Interviewer: The target is 7,8-dihydroneopterin aldolase from the Terrabacteria group: MADRIELKGLKAHGYHGCLDFERRDGQDFICDVTLWLDFSGAAASDELDDTVNYADIAATAHGILTGTPRNLIETVATEIAEAVLADDDARAERGLSPLLHAVEVTIHKPHAPIPLDFDDAAVTARRSRKKRLA

The starting binder is a nanobody: QVQLQESGGGLVQAGGSLRLSCAVSGSISNIIREDWYRQAPGKQRELVASLIGGILTNYADSVKGRFTITRDNAKNTVYLQMNSLKPEDTAVYYCHALVILADGSSKAYHYWGQGTQVTVSS

In silico complex, binder last:
């Protein structure tokens, strides 16, 4: 029963793929990110430090999508999810607790070079935190 | 294990230039983000420049137009070119990286260098 924050439809031009023309020419990718958390504290305090800033999530996702080419969009989705969790962990360096329970990242590749008619090809990576002893 | 080794700090006159280097070593699958931070005495550590995915750059307002972050992929080294230096740029500069290790986990980890002193005399 967690609250969530969603960033949907982030478009980026990137060079992910296994084929030479994908690496040369690139294509448009679309990213959705869902963050699972409890933001009731942030709603009460109205403080940015008490939530996850979706502008930071967007910059992270966009940088990875436009950055180092990967063979698989599974890899891209996984790296975005893990980067988001690592930044949440780094809140401890500012004396703050981690906020996220889970991250879900979907990467759409609607122009995947498949010689068939289809609307979209997409993968979803989900990463959850294990419960900790208190 | 991943190690970050800064170099290139020193004493420079105002208006001068300096290039910091950060060599990144270890069993790395991917480097997701590389940053330069700085900390002046009595101040909080602040982000100076970021390089995300090897391409997307971001800079603190105080250094825009004067500092440039780049990397050499062959040497696995990130640089901070600092031009038009001012006395207020005096600080310890730290290299930081967010890294996926080559251990099959896909987890990302933060790593920090030891810092290098930059002193700008007026």
């Amino acid at each position: 029963m967690a609250d969530r924050i969603e960033l949907k439809g982030l478009k980026a031009h990137g060079y992910h793929g296994c084929l030479d023309f994908e690496r040369r020419d690139g294509q448009d990718f679309i990213c959705d990110v869902t963050l699972w958390l409890d933001f009731s504290g942030a709603a009460a305090s109205d403080e940015l430090d008490d939530t996850v800033n979706y502008a930071d999530i967007a910059a992270t996702a966009h940088g990875i999508l436009t950055g180092t080419p990967r063979n698989l969009i599974e890899t891209v989705a996984t790296e975005i999810a893990e980067a988001v969790l690592a930044d949440d962990d780094a809140r401890a360096e500012r004396g703050l607790s981690p906020l996220l329970h889970a991250v879900e990242v979907t990467i759409h590749k609607p122009h995947a070079p498949i010689p068939l008619d289809f609307d979209d090809a997409a993968v979803t990576a989900r990463r959850s935190r294990k419960k900790r002893l208190a | 294990q991943v190690q970050l080794q800064e170099s290139g700090g020193g004493l420079v006159q105002a208006g001068g230039s300096l290039r910091l280097s950060c060599a990144v070593s270890g069993s790395i699958s991917n480097i997701i983000r590389e940053d330069w931070y700085r900390q002046a005495p009595g101040k909080q550590r602040e982000l100076v420049a970021s390089l995300i995915g090897g391409i997307l750059t971001n800079y603190a307002d105080s250094v825009k137009g004067r500092f440039t972050i780049t990397r050499d992929n062959a040497k696995n080294t990130v640089y901070l070119q600092m031009n038009s230096l001012k006395p207020e740029d005096t600080a310890v500069y730290y290299c930081h990286a967010l890294v996926i290790l080559a251990d099959g986990s896909s987890k990302a980890y933060h790593y920090w260098g030891q810092g290098t002193q930059v002193t700008v005399s007026s």

All structures and effects of sequence changes here are predicted, not measured.

Numbering each chain sequentially, the first candidate is S106F in the binder's CDR3 loop, where serine only grazes target T78 and E82. Is binding lost?

Designer: No, predicted binding is about the same. The phenylalanine rests against target T75 and T78, and the binder's S29 backbone gains a hydrogen bond to target R70, but these contacts bring no clear benefit. The starting design remains the current lead.

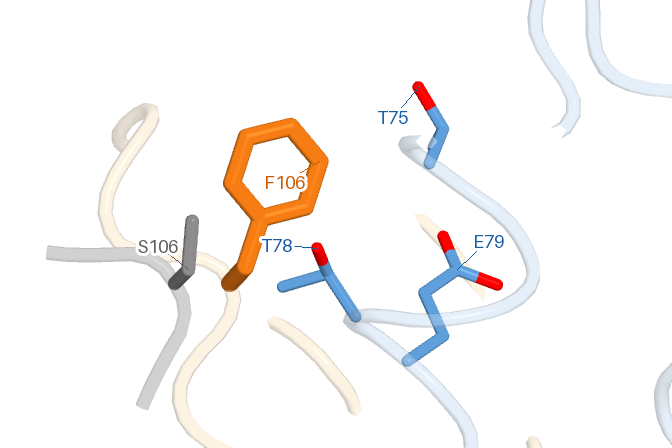
S106F beside target T75, T78 and E79, with the old side chain gray, the new one orange and target residues blue. Only one of the repeated predictions is pictured each time, with dashes for its possible hydrogen bonds; the description keeps to bonds found in a majority of the models.

Interviewer: Binder N30 in CDR1 touches target R70 and hydrogen-bonds to E79. I52 in CDR2 lies against target A59 and G63, and L98 in CDR3 against A83. Do N30F, I52T and L98F together make the binder stick better?

Designer: No, predicted binding worsens, so they are dropped. The pose shifts: F30 meets target G63, I64 and G67, T52 keeps only A59, and F98 spans A83, A86 and D87. Despite new contacts elsewhere, binder I32 leaves target I64, and H110 loses its hydrogen bond to the target's A86 backbone. Losing N30's polar contact may matter, but no change is isolated.

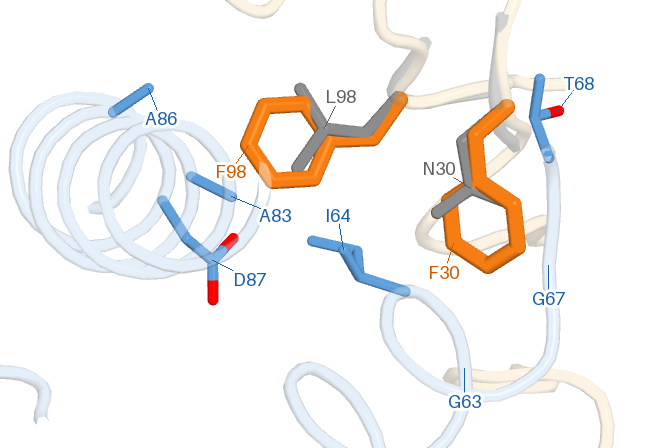
N30F and L98F near target G63, I64, G67, A83, A86 and D87, with the old binder laid onto the new pose.

Interviewer: G104 in CDR3 has no steady target contact. How would binding shift with G104D?

Designer: It is predicted to weaken sharply, with no reliable bound arrangement. Contacts don't explain this. Glycine may permit a loop shape that aspartate resists, or the added negative charge may suit this acidic surface poorly.

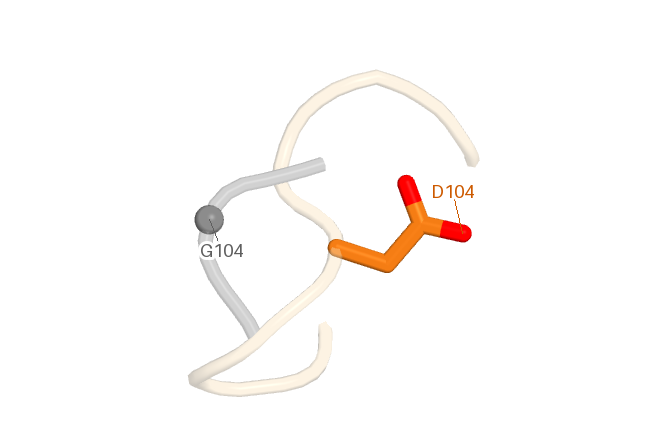
G104D laid onto the earlier design's pose, with no target residue close enough to draw.

Interviewer: R33 in CDR1 forms a salt bridge with target D87, and A108 in CDR3 sits against target E82. What is the net effect of R33K with A108K?

Designer: A large predicted loss, and the binder finds no definite placement. Lysine keeps the charge at 33 but lacks arginine's hydrogen-bonding geometry, and at 108 it may be too long. Either could be responsible.

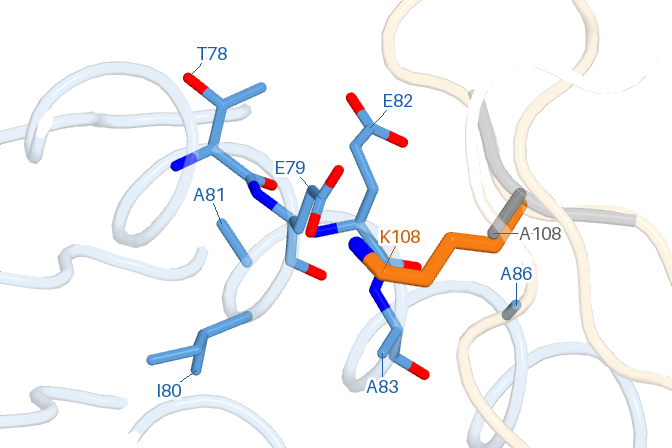
A108K laid onto the earlier pose, near target E79, E82, A83 and A86.

Interviewer: Next come R33G, I52V and A108V, where the old residues contact target D87, A59 and G63, and E82, respectively. Is this a stronger or weaker binder than the current lead?

Designer: A much weaker one in the prediction, with no trustworthy contacts to inspect. Removing one side chain, shortening another and adding branching at the third could each disturb the fit.

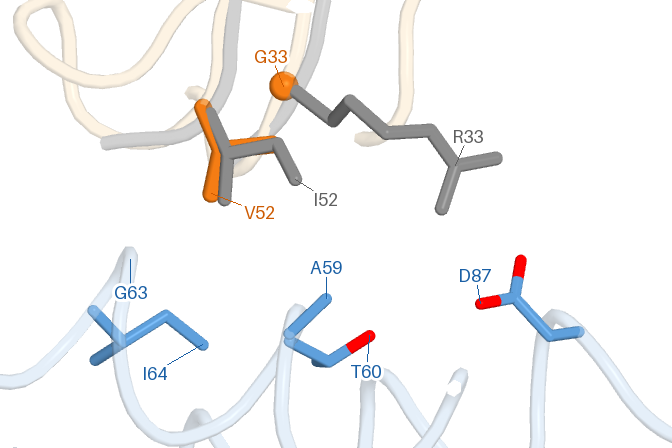
I52V and R33G laid onto the earlier pose, near target A59, T60, G63, I64 and D87.

Interviewer: In CDR2, I55 brushes target T66 and N58 has no steady contact, while K107 in CDR3 just reaches target E82. Which direction does binding move with I55D, N58Y and K107E?

Designer: Steeply downward, as modelled, and no convincing complex forms. Two changes make the binder more negative, so repulsion from a surface bearing target E79, E82 and D87 is plausible, though the tyrosine could also contribute.

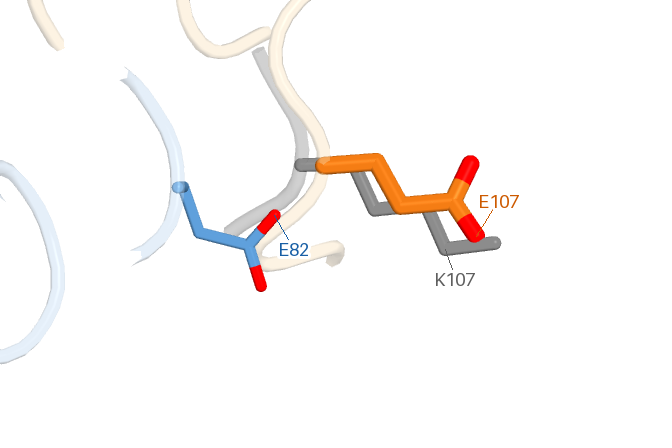
K107E laid onto the earlier pose, beside target E82.

Interviewer: I32 in CDR1 nestles against target I64 and A83. Is binding lost with I32N?

Designer: Yes, predicted binding falls greatly, and the docking becomes uncertain. Isoleucine appears to cover a nonpolar patch between target helices, where asparagine's amide would probably be buried without partners.

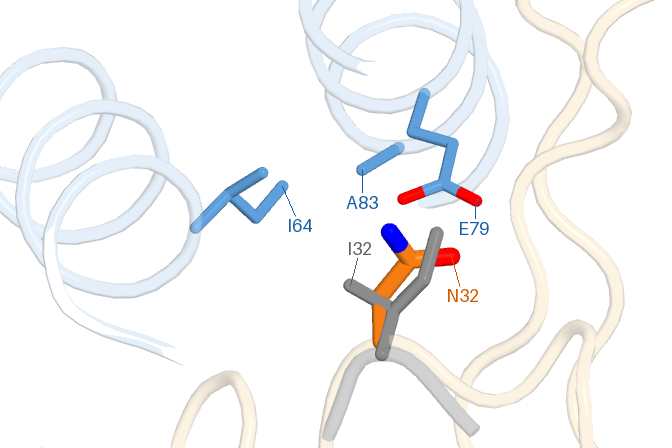
I32N laid onto the earlier pose, near target I64, E79 and A83.

Interviewer: S29 in CDR1 skims target R70, while binder R33 pairs with target D87 and L98 touches A83. Do S29N, R33L and L98V improve binding?

Designer: No, it is predicted to be far worse, without a settled pose. Losing a positive charge or shrinking the side chain at 98 might hurt, but the effects can't be separated. The starting design is still the current lead.

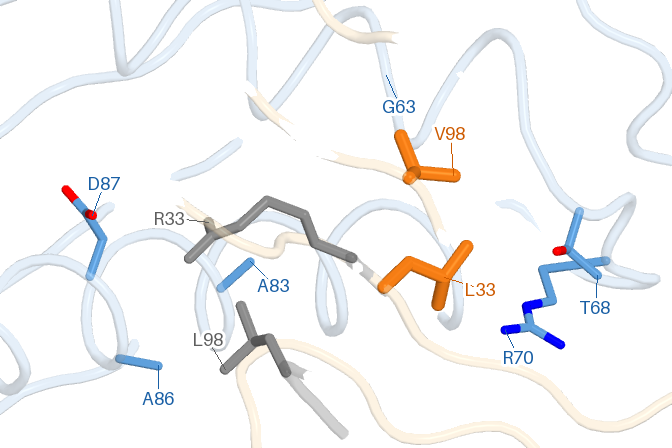
R33L and L98V with target G63, T68, R70, A83, A86 and D87.

Interviewer: In CDR3, L98 touches target A83 and V99 has no steady contact. How would binding shift with L98F and V99L?

Designer: It is predicted to strengthen, making this the current lead. F98 covers target A83, A86 and D87, while L99 still makes no lasting contact. The binder's S29 backbone bonds to target T68, and I32 reaches target T60. The larger ring may cover the helix better, although V99L could help indirectly, and L98F also appeared in an earlier losing combination.

Some contacts go: binder R33's salt bridge, I52's contact with target G63, and H110's bond to the target's A86 backbone. That salt bridge therefore seems dispensable here.

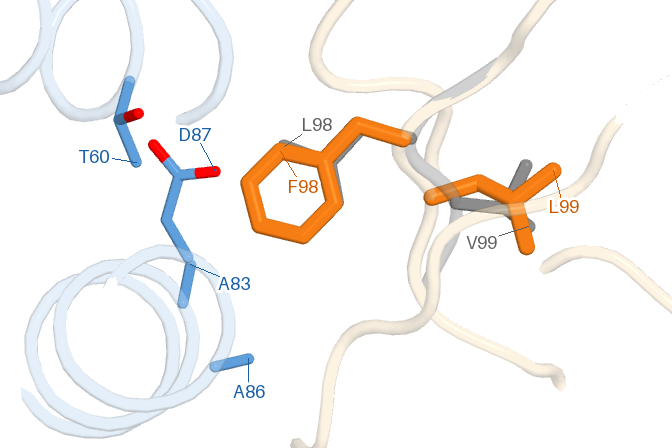
L98F and V99L near target T60, A83, A86 and D87, with the old binder laid onto the new pose.

Interviewer: H110 in CDR3 now hydrogen-bonds to target D87 and leans on A90. What is the net effect of H110V?

Designer: A predicted loss, so histidine stays. Valine scarcely reaches target A90 and E93, though binder W112 gains contact with E93. The likely cost is the hydrogen bond, which valine's side chain cannot supply.

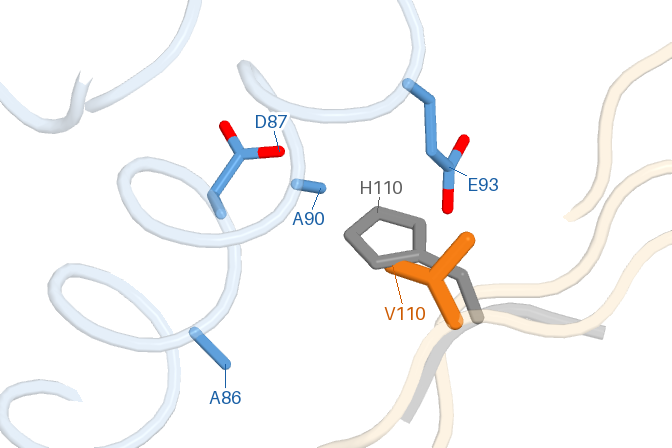
H110V beside target A86, D87, A90 and E93.

Interviewer: I55 in CDR2 now rests on target T66. Is the I55N candidate stronger or weaker?

Designer: Stronger, by prediction, and it becomes the current lead. N55 has no steady target contact, but the backbone of neighbouring G54 gains a hydrogen bond to target T66. Replacing the branched, oily side chain may let the loop settle where its backbone can bond.

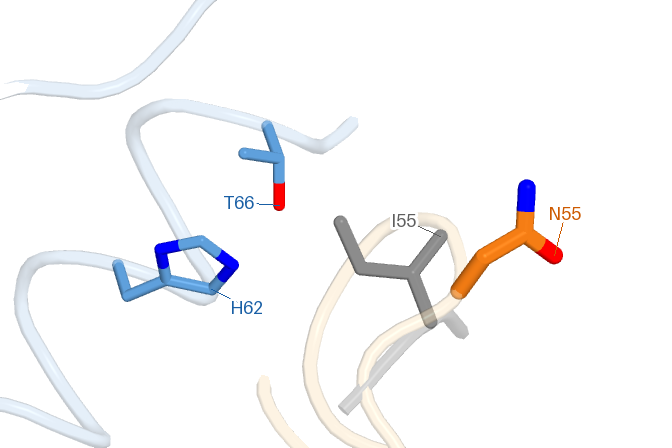
I55N beside target H62 and T66.

Interviewer: Binder S29 hydrogen-bonds to target R70 and, through its backbone, T68. In CDR3, I100 lies against target E79 and H110 bonds to D87. Which way does binding move with S29I, I100T and H110L?

Designer: Far downward in the prediction, leaving no dependable pose, so none is kept. Two hydrogen-bonding side chains become nonpolar while a packing residue becomes smaller and polar. Any of these could contribute.

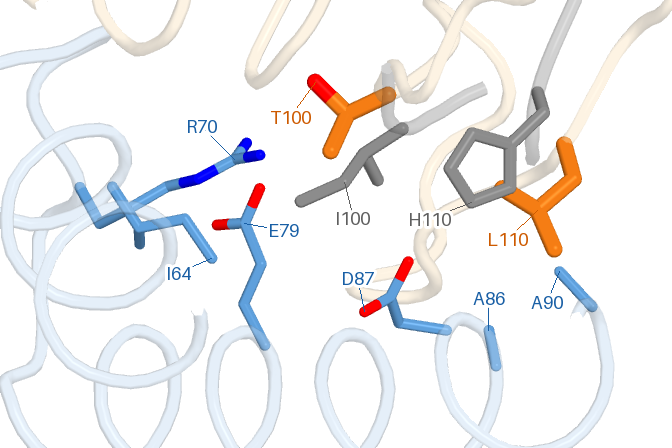
H110L and I100T with target I64, R70, E79, A86, D87 and A90.

Interviewer: In CDR3, S105 and Y109 lack steady target contacts, and S106 lightly touches target T78, E79 and E82. Is binding lost with S105G, S106F and Y109G?

Designer: No, a gain is predicted, and all three enter the current lead. F106 spreads over target T75, T78, E79 and E82, while neither glycine makes steady contact. Binder N30 gains a hydrogen bond to target E79, and F98 loses contact with target A86. S106F alone made little difference in the starting design, so the glycines or the changes adopted since may help seat the ring.

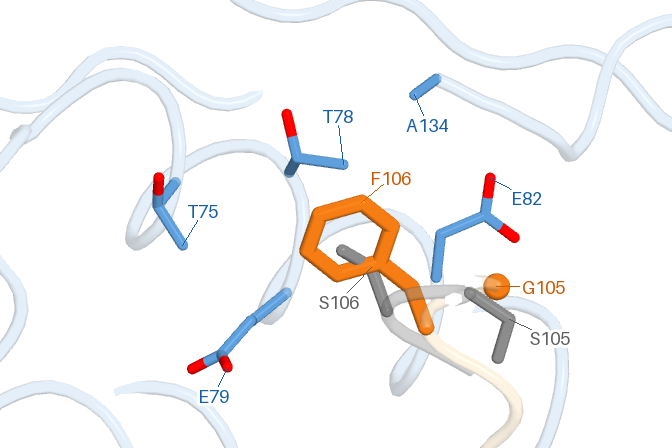
S106F and S105G near target T75, T78, E79 and E82.

Interviewer: With binder F106 covering those target residues, does F106L make it stick better?

Designer: No, predicted binding worsens, and phenylalanine stays. Leucine retains only target T78 and E79. Binder G54 loses its bond to target T66, although H110 gains contact with target A90. The broad ring probably covers this helical surface better than leucine can.

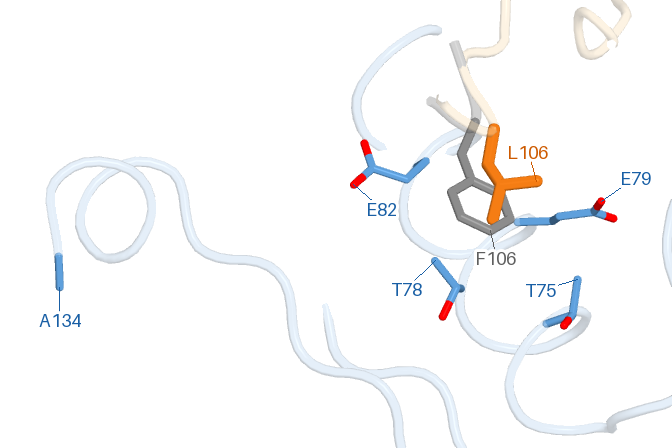
F106L near target T75, T78, E79 and E82.

Interviewer: Binder S29 now bonds to target R70 through both backbone and side chain, F106 covers the same patch, and A108 touches target A83. How would binding shift with S29Y, F106Y and A108Y?

Designer: It is expected to weaken greatly, so these are dropped. Y29 bonds to target T68 and R70, and Y108 lies across target E79, E82, A83 and A86. But Y106 leaves its patch and merely brushes target R70, and the hydrogen bonds from binder N30 to target E79 and G54 to T66 disappear. Bulk at 108 may displace the ring at 106, or that ring's new hydroxyl may fit poorly.

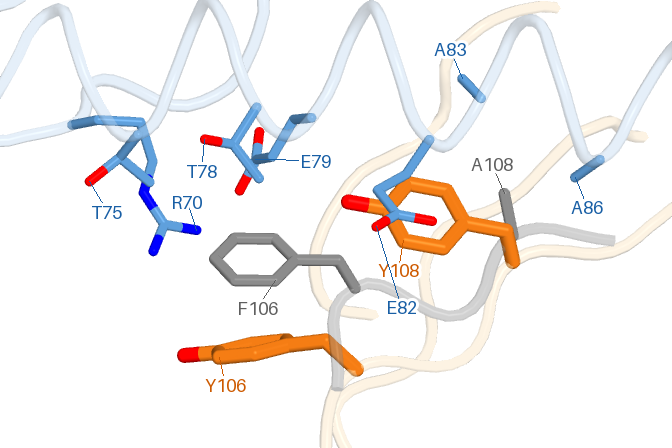
A108Y and F106Y with target R70, T75, T78, E79, E82, A83 and A86.

Interviewer: In CDR2, I52 contacts target A59, and N55 grazes target H62 and T66. What is the net effect of I52L with N55I?

Designer: A large predicted loss, so the current lead stands. L52 still meets target A59 and I55 just reaches T66, but binder G54 loses its backbone bond to T66. That mirrors the earlier I55N result and suggests asparagine supports this bond, though I52L may share the blame.

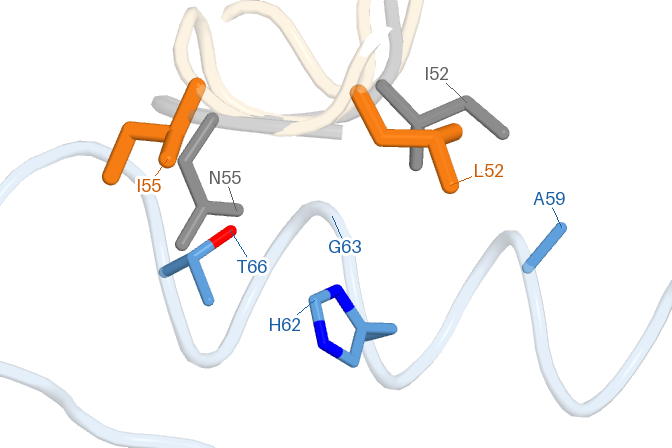
I52L and N55I near target A59, H62, G63 and T66.

Interviewer: Which design comes out best overall?

Designer: The one carrying I55N, L98F, V99L, S105G, S106F and Y109G. It is predicted to bind far better than the start, with a confidently modelled interface: QVQLQESGGGLVQAGGSLRLSCAVSGSISNIIREDWYRQAPGKQRELVASLIGGNLTNYADSVKGRFTITRDNAKNTVYLQMNSLKPEDTAVYYCHAFLILADGGFKAGHYWGQGTQVTVSS

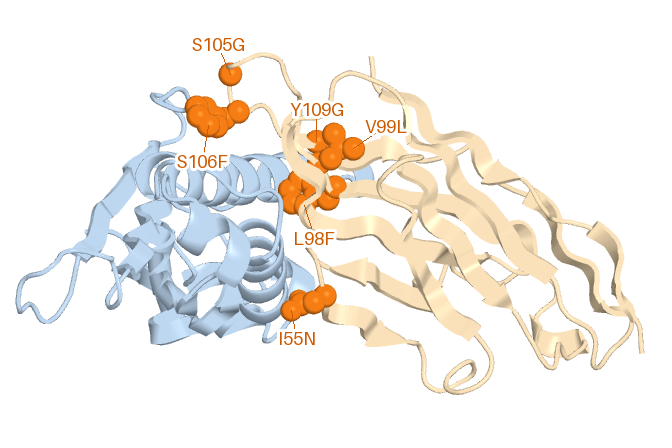
The whole final complex, with the target pale blue, the binder pale orange and side chains that differ from the start as orange spheres.

Interviewer: What does this target want from a binder?

Designer: The predictions favor nonpolar side chains across its helices. Single changes support isoleucine at binder 32, against target T60 and I64, and phenylalanine over leucine at 106, along target T75, T78, E79 and E82. Binder F98 on target A83 and D87, I100 on I64 and E79, I52 on A59 and the small A108 on A83 extend this surface, though those positions were only changed in combinations. Binder L56, never varied, rests on target H62.

They also favor hydrogen bonds around that packing: binder H110 to target D87, S29 to R70, N30 to T68 and E79, and the G54 backbone to T66, apparently helped by asparagine at binder 55.

They argue against polar asparagine at binder 32, valine at 110 and aspartate in place of G104. With less certainty, they discourage extra negative charge, larger side chains at 108 and replacing R33, since every candidate that replaces it fares badly, even though its salt bridge seems unnecessary.